# Fitting an antibody to YneP, side chain by side chain

YneP is a putative acyl-CoA thioesterase. The site in question is formed by two helical stretches and their neighboring loops, and it mixes hydrophobic and charged side chains.

Target sequence: MMAKERLNLPSDWHGIAFRVRYQENDPMGVVYHTNYLNWFELGRTEMIRDLGFRYRDMEAAGLLLPLIDASLSYGHPARYDDRVAIYTRITEFSKLRIDYEYKIHLLDEHDTAVGDSSSAGERPIFKRDAELPGTPLTSGSTRHVWVNKDFKPVRLDKQVPALYYALVESLQM

Starting antibody variable domains: VH: EVQLVESGGGLVQPGGSLRLSCAASEFTLSSYQMSWVRQAPGKGLEWVSVIYMDGESDYADSVKGRFTISRDSSKNTLYLQMNSLRAEDTAVYYCARTSFLIGFKYWGQGTLVTVSS VL: DIQMTQPPSPLFASVGDRVTITCRASQSLSDLRAWYQQKPGKAPKLLIYKISNLASGVPSRFSGSGSETEFTLTISSLQPDDFATYYCQQQWLSAWTFGQGTKVEIK

This is the structural model for those sequences.
């Protein structure tokens, strides 16, 4: 498949795990709903890092990626000291846009299928149709556009060809 | 198994033109990024040009406007058209199957281009 | 313009030595960085990609590590087959840049 304006199928899932911190909870004793957006950011940031790219390097190259739309669907709450996994995949990819889907699952205390957020290069990839480890809690999506420092749309393949073609290459697998 | 075989090198006068070919076997050339990399005698490696899977191309500043990378899917062959050749273009020219994620994994044997009056 | 600087040639070493070659970049780079080995009359051979990943068929005595502006090829115990020229390479933005090469020679 050559580079296309959008994907035919979602990518495989990138997985990363971490432990819910005390400060992420609200007075009801569950994770405050806005913290799931922070977790989505962690998921996509670390997925891109595992491709070999840091957002600060992209910013130094004049590329920004503002979020223009977010959605969440809450099933069950996460709680302080839970071990959770964030699964992230790309659902739309083009020279102008990138969209992500997220699933947050509760992991068993001793589940080793997903590595923690500090362990680069140990993070698993799960097939797009695989059952993801853990018990589903929350899902969501985010939509983004590629822009320059003046917040004007830019083509990723012109601004940072390395990232664009690395994504094309990785998504063909 | 994957093989890349360059041809078309030779002696050419400054200002002249030459077309290099790279025949690929055991894979479909148009499904991969392909590059030309050159090495002047006794010197290091210099990337020259890439053609991406979508048909877009890029060039090193030193050859931009003078060299054109292209491919012919029916012949499974990569080309480098070199115009307005200069003495500093003298080098062994390699074709390589390239990847942003992996780098230059498969290389041909190289073909020598000598630009001399 | 991204400049990649390696130690000057030659780098003298003996069989069994631990050899390190550090490549320094003129600016912060992505992790899309690689090492190549080249012997006279031959095309380069990929050793390491994405800073620390060993290419298939490359002996485990080769390893890579790095940061934003530096990355290093290490040969843990130099073998006779390892006397060659080594090139670092980066592929960031639209520029694909090689270092000038470092020739490892017998001491």
């Amino acid at each position: 498949m050559m580079a296309k304006e959008r994907l035919n199928l979602p990518s495989d899932w990138h997985g990363i795990a971490f432990r819910v911190r005390y400060q992420e909870n609200d007075p009801m004793g569950v994770v405050y709903h806005t913290n799931y957006l922070n977790w989505f950011e962690l998921g996509r940031t670390e997925m891109i890092r595992d491709l070999g790219f840091r957002y600060r390097d992209m910013e130094a190259a004049g590329l920004l990626l503002p979020l223009i739309d977010a959605s969440l669907s809450y099933g069950h709450p996460a709680r302080y000291d839970d071990r959770v996994a964030i699964y992230t995949r790309i659902t739309e990819f083009s020279k102008l846009r990138i969209d992500y889907e997220y699933k947050i699952h509760l992991l068993d205390e001793h589940d080793t299928a997903v590595g923690d957020s500090s362990s680069a290069g140990e993070r698993p990839i799960f097939k797009r149709d695989a059952e993801l480890p853990g018990t589903p809690l929350t899902s969501g999506s985010t939509r983004h556009v590629w822009v320059n420092k003046d917040f004007k749309p830019v083509r990723l393949d012109k601004q940072v060809p390395a990232l664009y073609y690395a994504l094309v290459e990785s998504l063909q697998m | 198994e994957v093989q890349l075989v360059e041809s078309g090198g030779g002696l050419v006068q400054p200002g002249g033109s030459l077309r290099l070919s790279c025949a690929a076997s055991e894979f479909t050339l148009s499904s991969y990024q392909m590059s030309w990399v050159r090495q002047a005698p006794g010197k290091g490696l210099e990337w020259v040009s890439v053609i991406y899977m979508d048909g877009e191309s890029d060039y090193a500043d030193s050859v931009k406007g003078r060299f054109t990378i292209s491919r012919d899917s029916s012949k499974n062959t990569l080309y480098l058209q070199m115009n307005s050749l200069r003495a500093e273009d003298t080098a062994v020219y390699y074709c390589a199957r390239t990847s942003f994620l992996i780098g230059f994994k498969y290389w041909g044997q190289g073909t020598l281009v000598t630009v001399s009056s | 313009d991204i400049q990649m600087t390696q130690p000057p040639s030659p780098l003298f070493a003996s069989v069994g030595d631990r050899v390190t070659i550090t490549c320094r970049a003129s600016q912060s780079l992505s992790d899309l960085r690689a090492w190549y080995q080249q012997k006279p009359g031959k095309a380069p051979k990929l050793l390491i990609y994405k800073i620390s990943n060993l290419a298939s068929g490359v002996p485990s005595r080769f390893s890579g590590s790095g940061s934003e502006t530096e990355f290093t090829l290490t040969i843990s115990s130099l073998q006779p087959d390892d006397f060659a020229t080594y090139y670092c390479q980066q592929q960031w933005l639209s520029a694909w840049t090689f270092g000038q090469g470092t020739k490892v020679e017998i001491k």

Heavy and light chain residues carry the prefixes H: and L:, while unprefixed residues belong to YneP. Numbering runs sequentially along each chain. All structures and outcomes here are computed, not measured.

## The light chain at Gly52 and Phe53

The first mutant combines H:Y52N, L:S30K and L:L32N. H:Tyr52 lies against Tyr165, while L:Ser30 and L:Leu32 rest on Phe53. The predicted verdict is an impaired binder. L:Asn32 only grazes Phe53, L:Trp92 leaves it, and two heavy chain salt bridges disappear. Lost hydrophobic cover is one plausible cause.

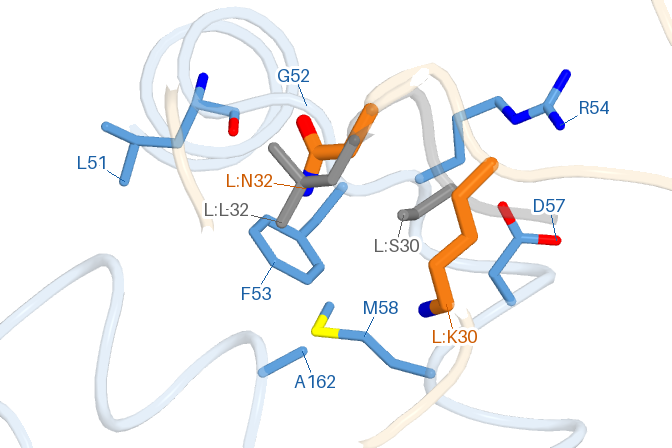
L:S30K and L:L32N near Gly52 and Phe53, with old side chains in gray, new ones in orange and target residues in blue. Here and below, any dashes link polar atoms that lie close in one sampled model; the text goes by what most predictions agree on, which may be fewer bonds.

Next come H:L29I, H:M53I and L:D31L. H:Leu29 has no steady target contact, H:Met53 touches Val168 and Gln172, and L:Asp31 bonds to Gly52's backbone and pairs with Arg54. The substitutions are predicted to benefit binding, and all three carry forward. H:Ile53 makes little contact, but L:Leu31 settles against Gly52 and Arg54. Nonpolar packing may be worth more here than the salt bridge, though no substitution is tested alone.

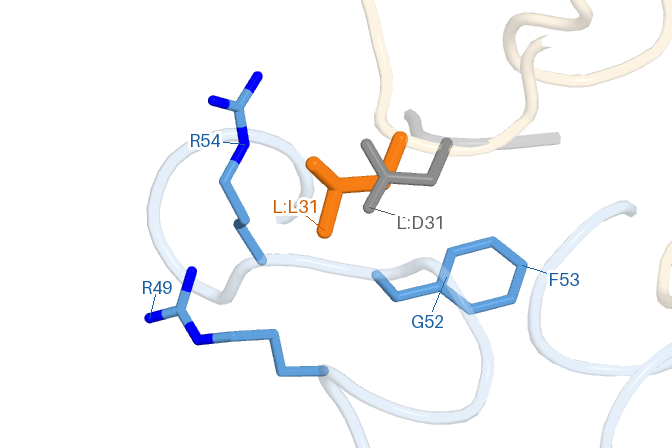
L:D31L beside Arg49, Gly52 and Arg54.

H:I53L, L:L31M and L:N53Q change that leucine and two marginal contacts, H:Ile53 near Val168 and L:Asn53 near Glu122. The best design so far is expected to remain the better binder. L:Met31 holds Gly52 but loses Arg54, as does the backbone of L:Leu29, suggesting a looser loop.

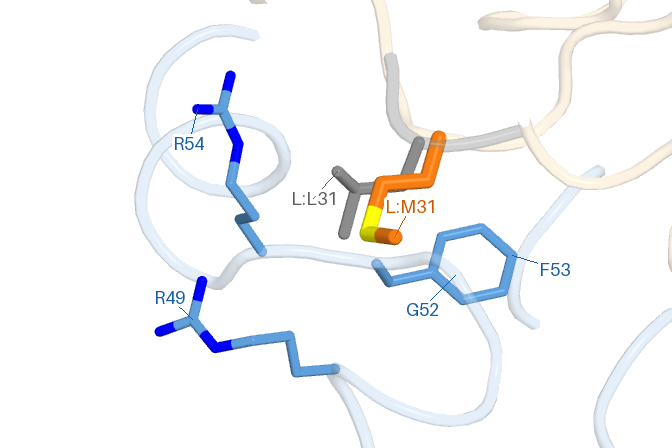
L:L31M next to Gly52 and Arg54.

## Around Tyr165 and the ends of the site

With H:Q33W, H:Y52L and L:Q91M, the tyrosine on Tyr165 goes, along with glutamines that brush Tyr165 and Ala162. Modelled binding weakens sharply. Both new heavy chain residues touch Tyr165, but H:Asp54 stops packing there, so the reshaped cluster may fit poorly.

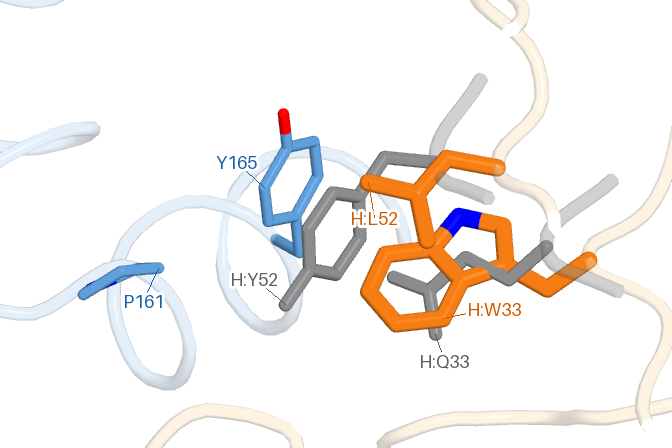
H:Y52L and H:Q33W around Pro161 and Tyr165.

Another mutant carries H:E56D, H:L101I and L:L31M. H:Glu56 grazes Lys158, L:Leu31 covers Gly52 and Arg54, and H:Leu101 spans Leu51, Ala166, Glu169 and Ser170. Predicted affinity falls below the best design so far. H:Asp56 gains a salt bridge to Lys158 but sits near Asp157, and H:Ile101 keeps only Ala166. Branching nearer the backbone probably costs it leucine's reach.

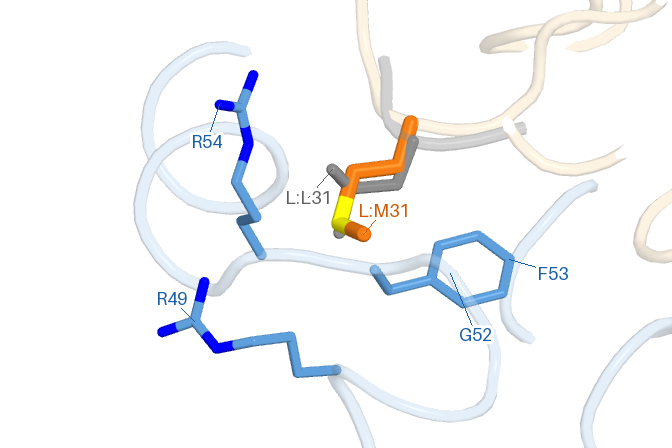
L:L31M among Arg49, Gly52 and Arg54.

H:Y52N, H:D54E and H:L101S alter the same leucine and two partners of Tyr165. They are predicted to make the antibody bind far worse. H:Asn52 and H:Glu54 hydrogen-bond to Tyr165, and H:Glu54 pairs with Lys95, but H:Ser101 hardly reaches the target. Polar bonds apparently fail to repay the lost packing.

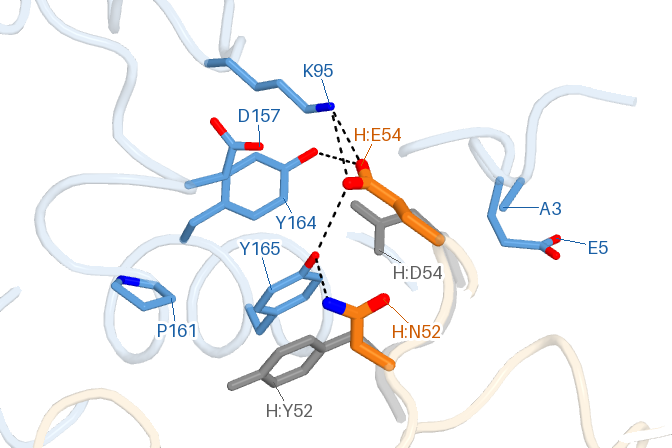
H:D54E and H:Y52N near Lys95, Asp157, Tyr164 and Tyr165.

In H:Q33S, L:L93S and L:S94Y, the main contact at stake is L:Leu93, which touches Val160 and bonds to Ala162's backbone. H:Gln33 skims Tyr165, and L:Ser94 is free. The computed verdict is a roughly equivalent binder. L:Ser93 loses Val160 but keeps the backbone bond, so this side chain seems dispensable.

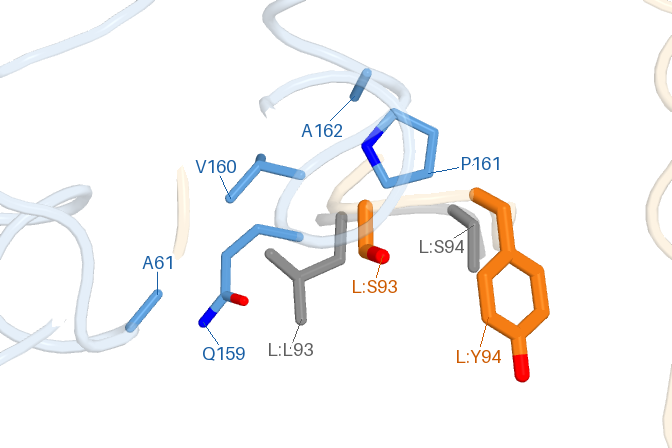
L:L93S and L:S94Y by Val160, Pro161 and Ala162.

H:Y52R, H:I53V and L:S28Q replace the tyrosine on Tyr165 and two lightly engaged residues, near Val168 and Arg54 respectively. The set is predicted to be detrimental. L:Gln28 gains a hydrogen bond to Asp57, while H:Val53 loses contact. H:Arg52 still meets Tyr165, perhaps less snugly than a tyrosine ring.

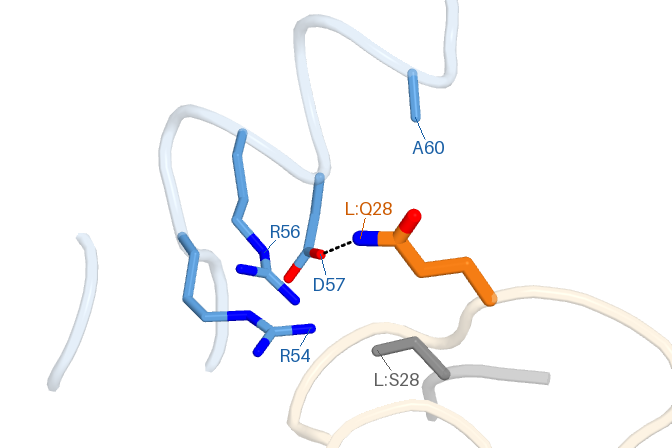
L:S28Q near Arg54, Arg56 and Asp57.

## Where the two helical stretches meet

H:Y52W, H:L101T and L:L31V change the residues on Tyr165, across Leu51 and Ala166, and along Gly52 and Arg54. The best design so far should be much the better binder, by prediction. H:Trp52 stays on Tyr165, but H:Thr101 retains only Ala166 and L:Val31 only Gly52. Both look too short.

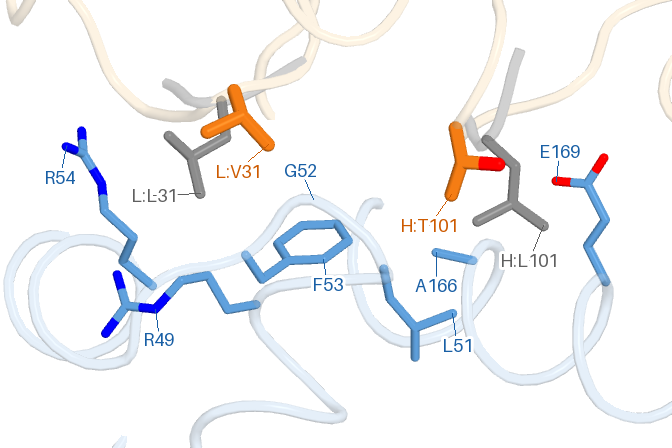
H:L101T and L:L31V near Leu51, Gly52, Arg54 and Ala166.

H:L101H, L:K50N and L:N53D involve that spanning leucine, a lysine bonded to Asp50's backbone and an asparagine near Glu122. Modelled binding weakens greatly. H:His101 bonds to Leu51's backbone but abandons the other helix, and neither new light chain residue holds the target. Trading lysine for a nearby acid may also suit this acidic patch poorly.

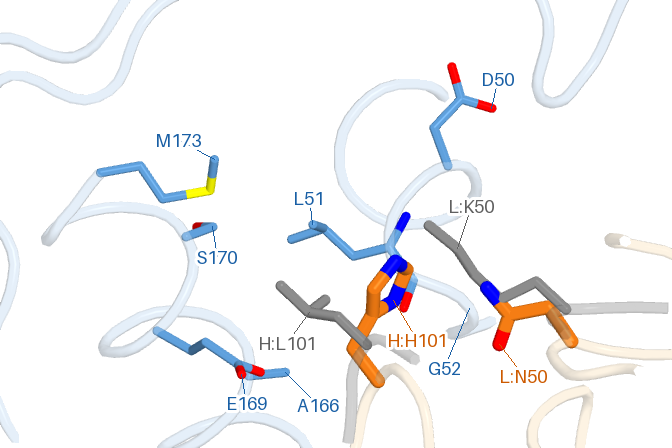
H:L101H and L:K50N near Asp50, Leu51, Ala166 and Glu169.

Next are H:I53S, H:S99N and L:L32T. H:Ile53 is peripheral, H:Ser99 hydrogen-bonds to Glu169, and L:Leu32 covers Gly52 and Phe53. A large loss in affinity is predicted. H:Asn99 keeps the bond and H:Ser53 adds one to Glu5, but L:Thr32 loses contact, again pointing to hydrophobic cover on Phe53.

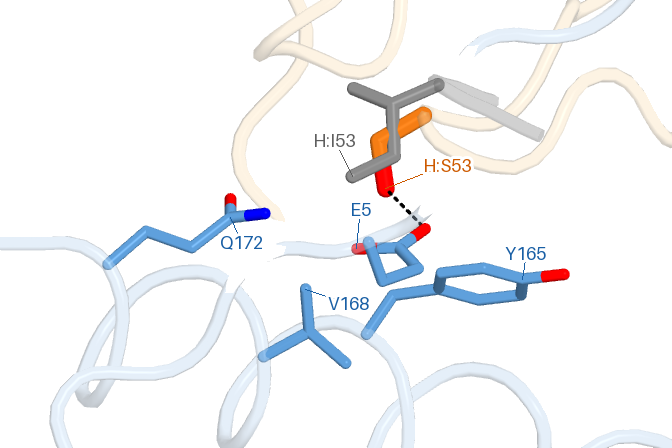
H:I53S near Glu5, Val168 and Gln172.

## The Arg54 loop and the Tyr165 helix

H:F100Y, L:L29V and L:R33L come together. H:Phe100 lies on Ala162, Tyr165 and Ala166, L:Leu29's backbone bonds to Arg54, and L:Arg33 sits close to that same positive charge. The mutant is predicted to bind better and becomes the best design so far. H:Tyr100 preserves the packing, with a backbone bond to Glu169. L:Val29 and L:Leu33 make no steady contact, but L:Ser28 and L:Ser30 gain hydrogen bonds around Gly52, Arg54 and Asp57. Relieving the repulsion may let this loop settle.

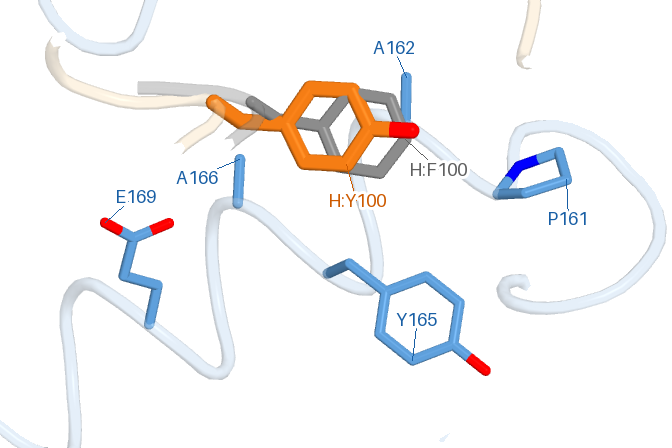
H:F100Y against Ala162, Tyr165, Ala166 and Glu169.

H:S31R, H:Q33F and L:A55Y change two residues without steady contacts and the glutamine skimming Tyr165. The predicted verdict is about equal binding. H:Phe33 packs against Tyr165 and Glu169, but H:Asp54 loses its packing on Tyr165, possibly cancelling the gain.

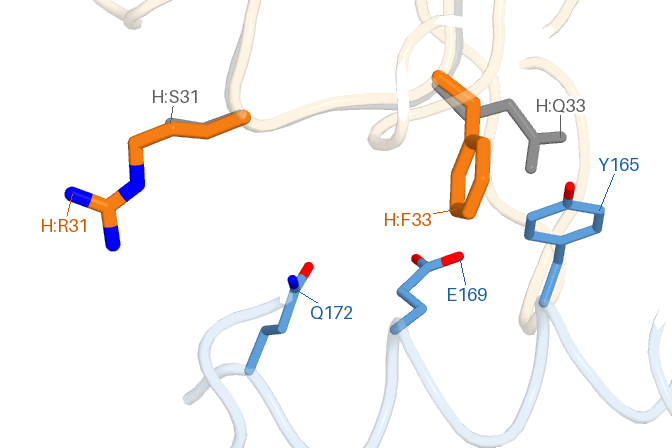
H:Q33F and H:S31R near Tyr165, Glu169 and Gln172.

In H:I53W, L:S30D and L:L32K, the isoleucine grazes Gln172, the serine bonds to Gly52, Arg54 and Asp57, and the leucine covers Phe53. These substitutions are expected to harm binding. H:Trp53 adds packing and L:Asp30 pairs with Arg54, but it also crowds the like-charged Asp57. L:Lys32 brings charge against Phe53, another possible cost.

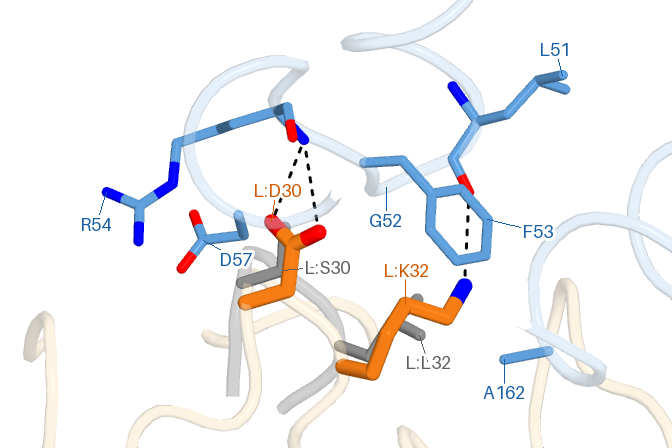
L:S30D and L:L32K near Leu51, Phe53, Arg54 and Asp57.

H:Q33E, H:Y52H and L:L31N replace two neighbors of Tyr165 and the leucine now lying across Arg49, Gly52 and Arg54. The best design so far is predicted to stay far ahead. L:Asn31 loses both arginines, and H:Glu33 puts an acid near Glu169. Either could contribute, as could the smaller ring of H:His52.

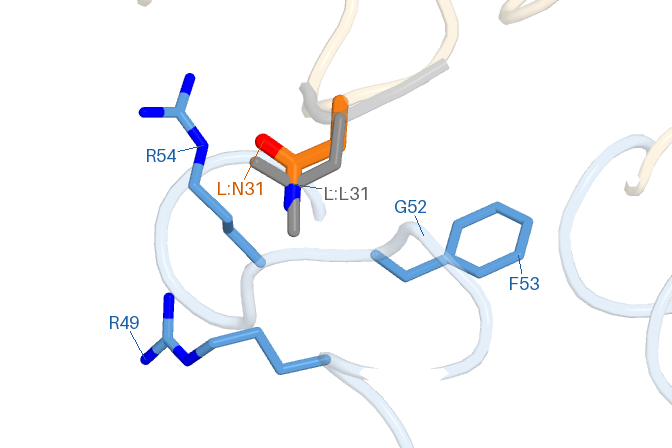
L:L31N beside Arg49, Gly52 and Arg54.

H:Q33F, H:E56I and L:Q91M alter faint contacts, the first two with Tyr165 and the third with Ala162. Modelled binding strengthens, and all three are kept. H:Phe33 packs on Tyr165 and Glu169, this time with H:Asp54 undisturbed, while the other two remain marginal. H:Q33F appeared earlier without a net gain, so the combination may matter.

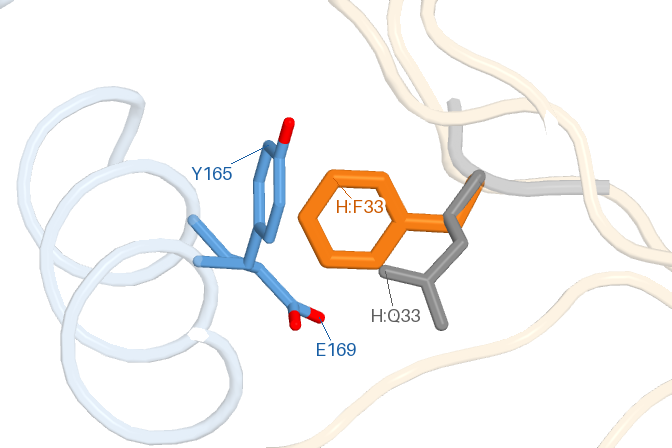
H:Q33F against Tyr165 and Glu169.

H:F33H, H:D58E and L:L93G exchange that phenylalanine and two residues now without steady contacts. Predicted affinity is about level with the best design so far, which stays unchanged. H:His33 leaves Glu169 but still packs on Tyr165 and bonds to its backbone, apparently a fair trade.

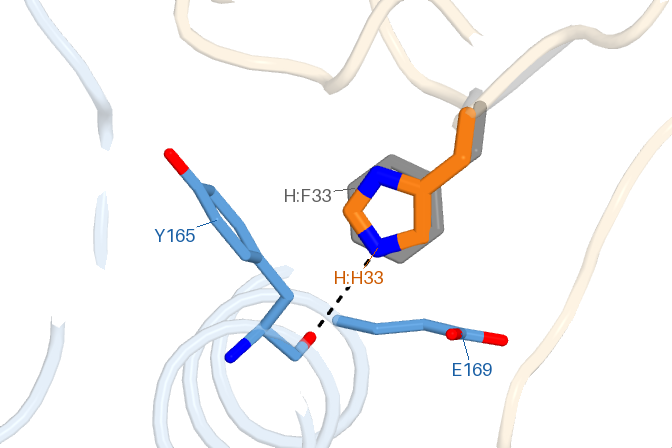
H:F33H beside Tyr165 and Glu169.

## The whole interface

The overall best design carries H:L29I, H:Q33F, H:M53I, H:E56I, H:F100Y, L:L29V, L:D31L, L:R33L and L:Q91M. It is predicted to bind far better than the starting antibody, with a confidently modelled interface.

Final sequences: VH: EVQLVESGGGLVQPGGSLRLSCAASEFTISSYFMSWVRQAPGKGLEWVSVIYIDGISDYADSVKGRFTISRDSSKNTLYLQMNSLRAEDTAVYYCARTSYLIGFKYWGQGTLVTVSS VL: DIQMTQPPSPLFASVGDRVTITCRASQSVSLLLAWYQQKPGKAPKLLIYKISNLASGVPSRFSGSGSETEFTLTISSLQPDDFATYYCQQMWLSAWTFGQGTKVEIK

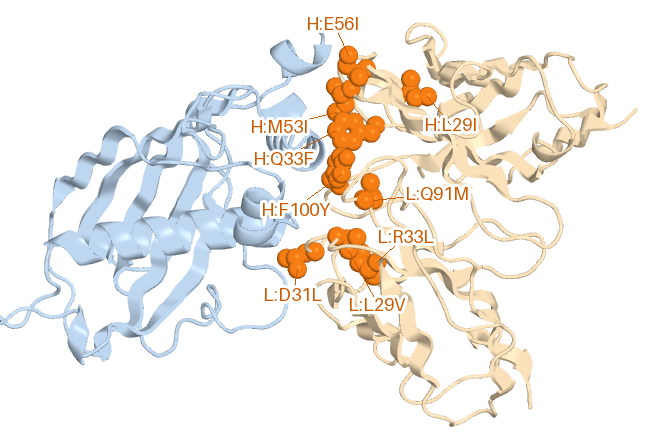
The final complex, with YneP in pale blue, the antibody in pale orange and side chains that differ from the start as orange spheres.

Since substitutions always came in groups, preferences at single positions are inferences. Around Tyr165, the predictions favor aromatic packing from H:Tyr52 and H:Tyr100, with H:Asp54 supplying a hydrogen bond. A single ring suits H:33, although serine is tolerated. At Glu169 they favor H:Ser99's hydrogen bond and H:Leu101's reach. Every mutant replacing H:Tyr52 or H:Leu101 fares worse.

Along the Gly52 loop, the predictions favor leucines at L:31 and L:32, neutral hydrogen-bonding serines at L:28 and L:30, and an uncharged L:33. L:Trp92 covers Phe53 and Val160, L:Lys50 meets Asp50 and Glu122, and L:Glu68 pairs with Arg54 and Arg56, though L:92 and L:68 were never varied. L:93 looks permissive.

They argue against shortening the three interface leucines or making them polar, against placing like charges beside Arg54, Asp57 or Glu169, and against giving up close packing for an extra salt bridge.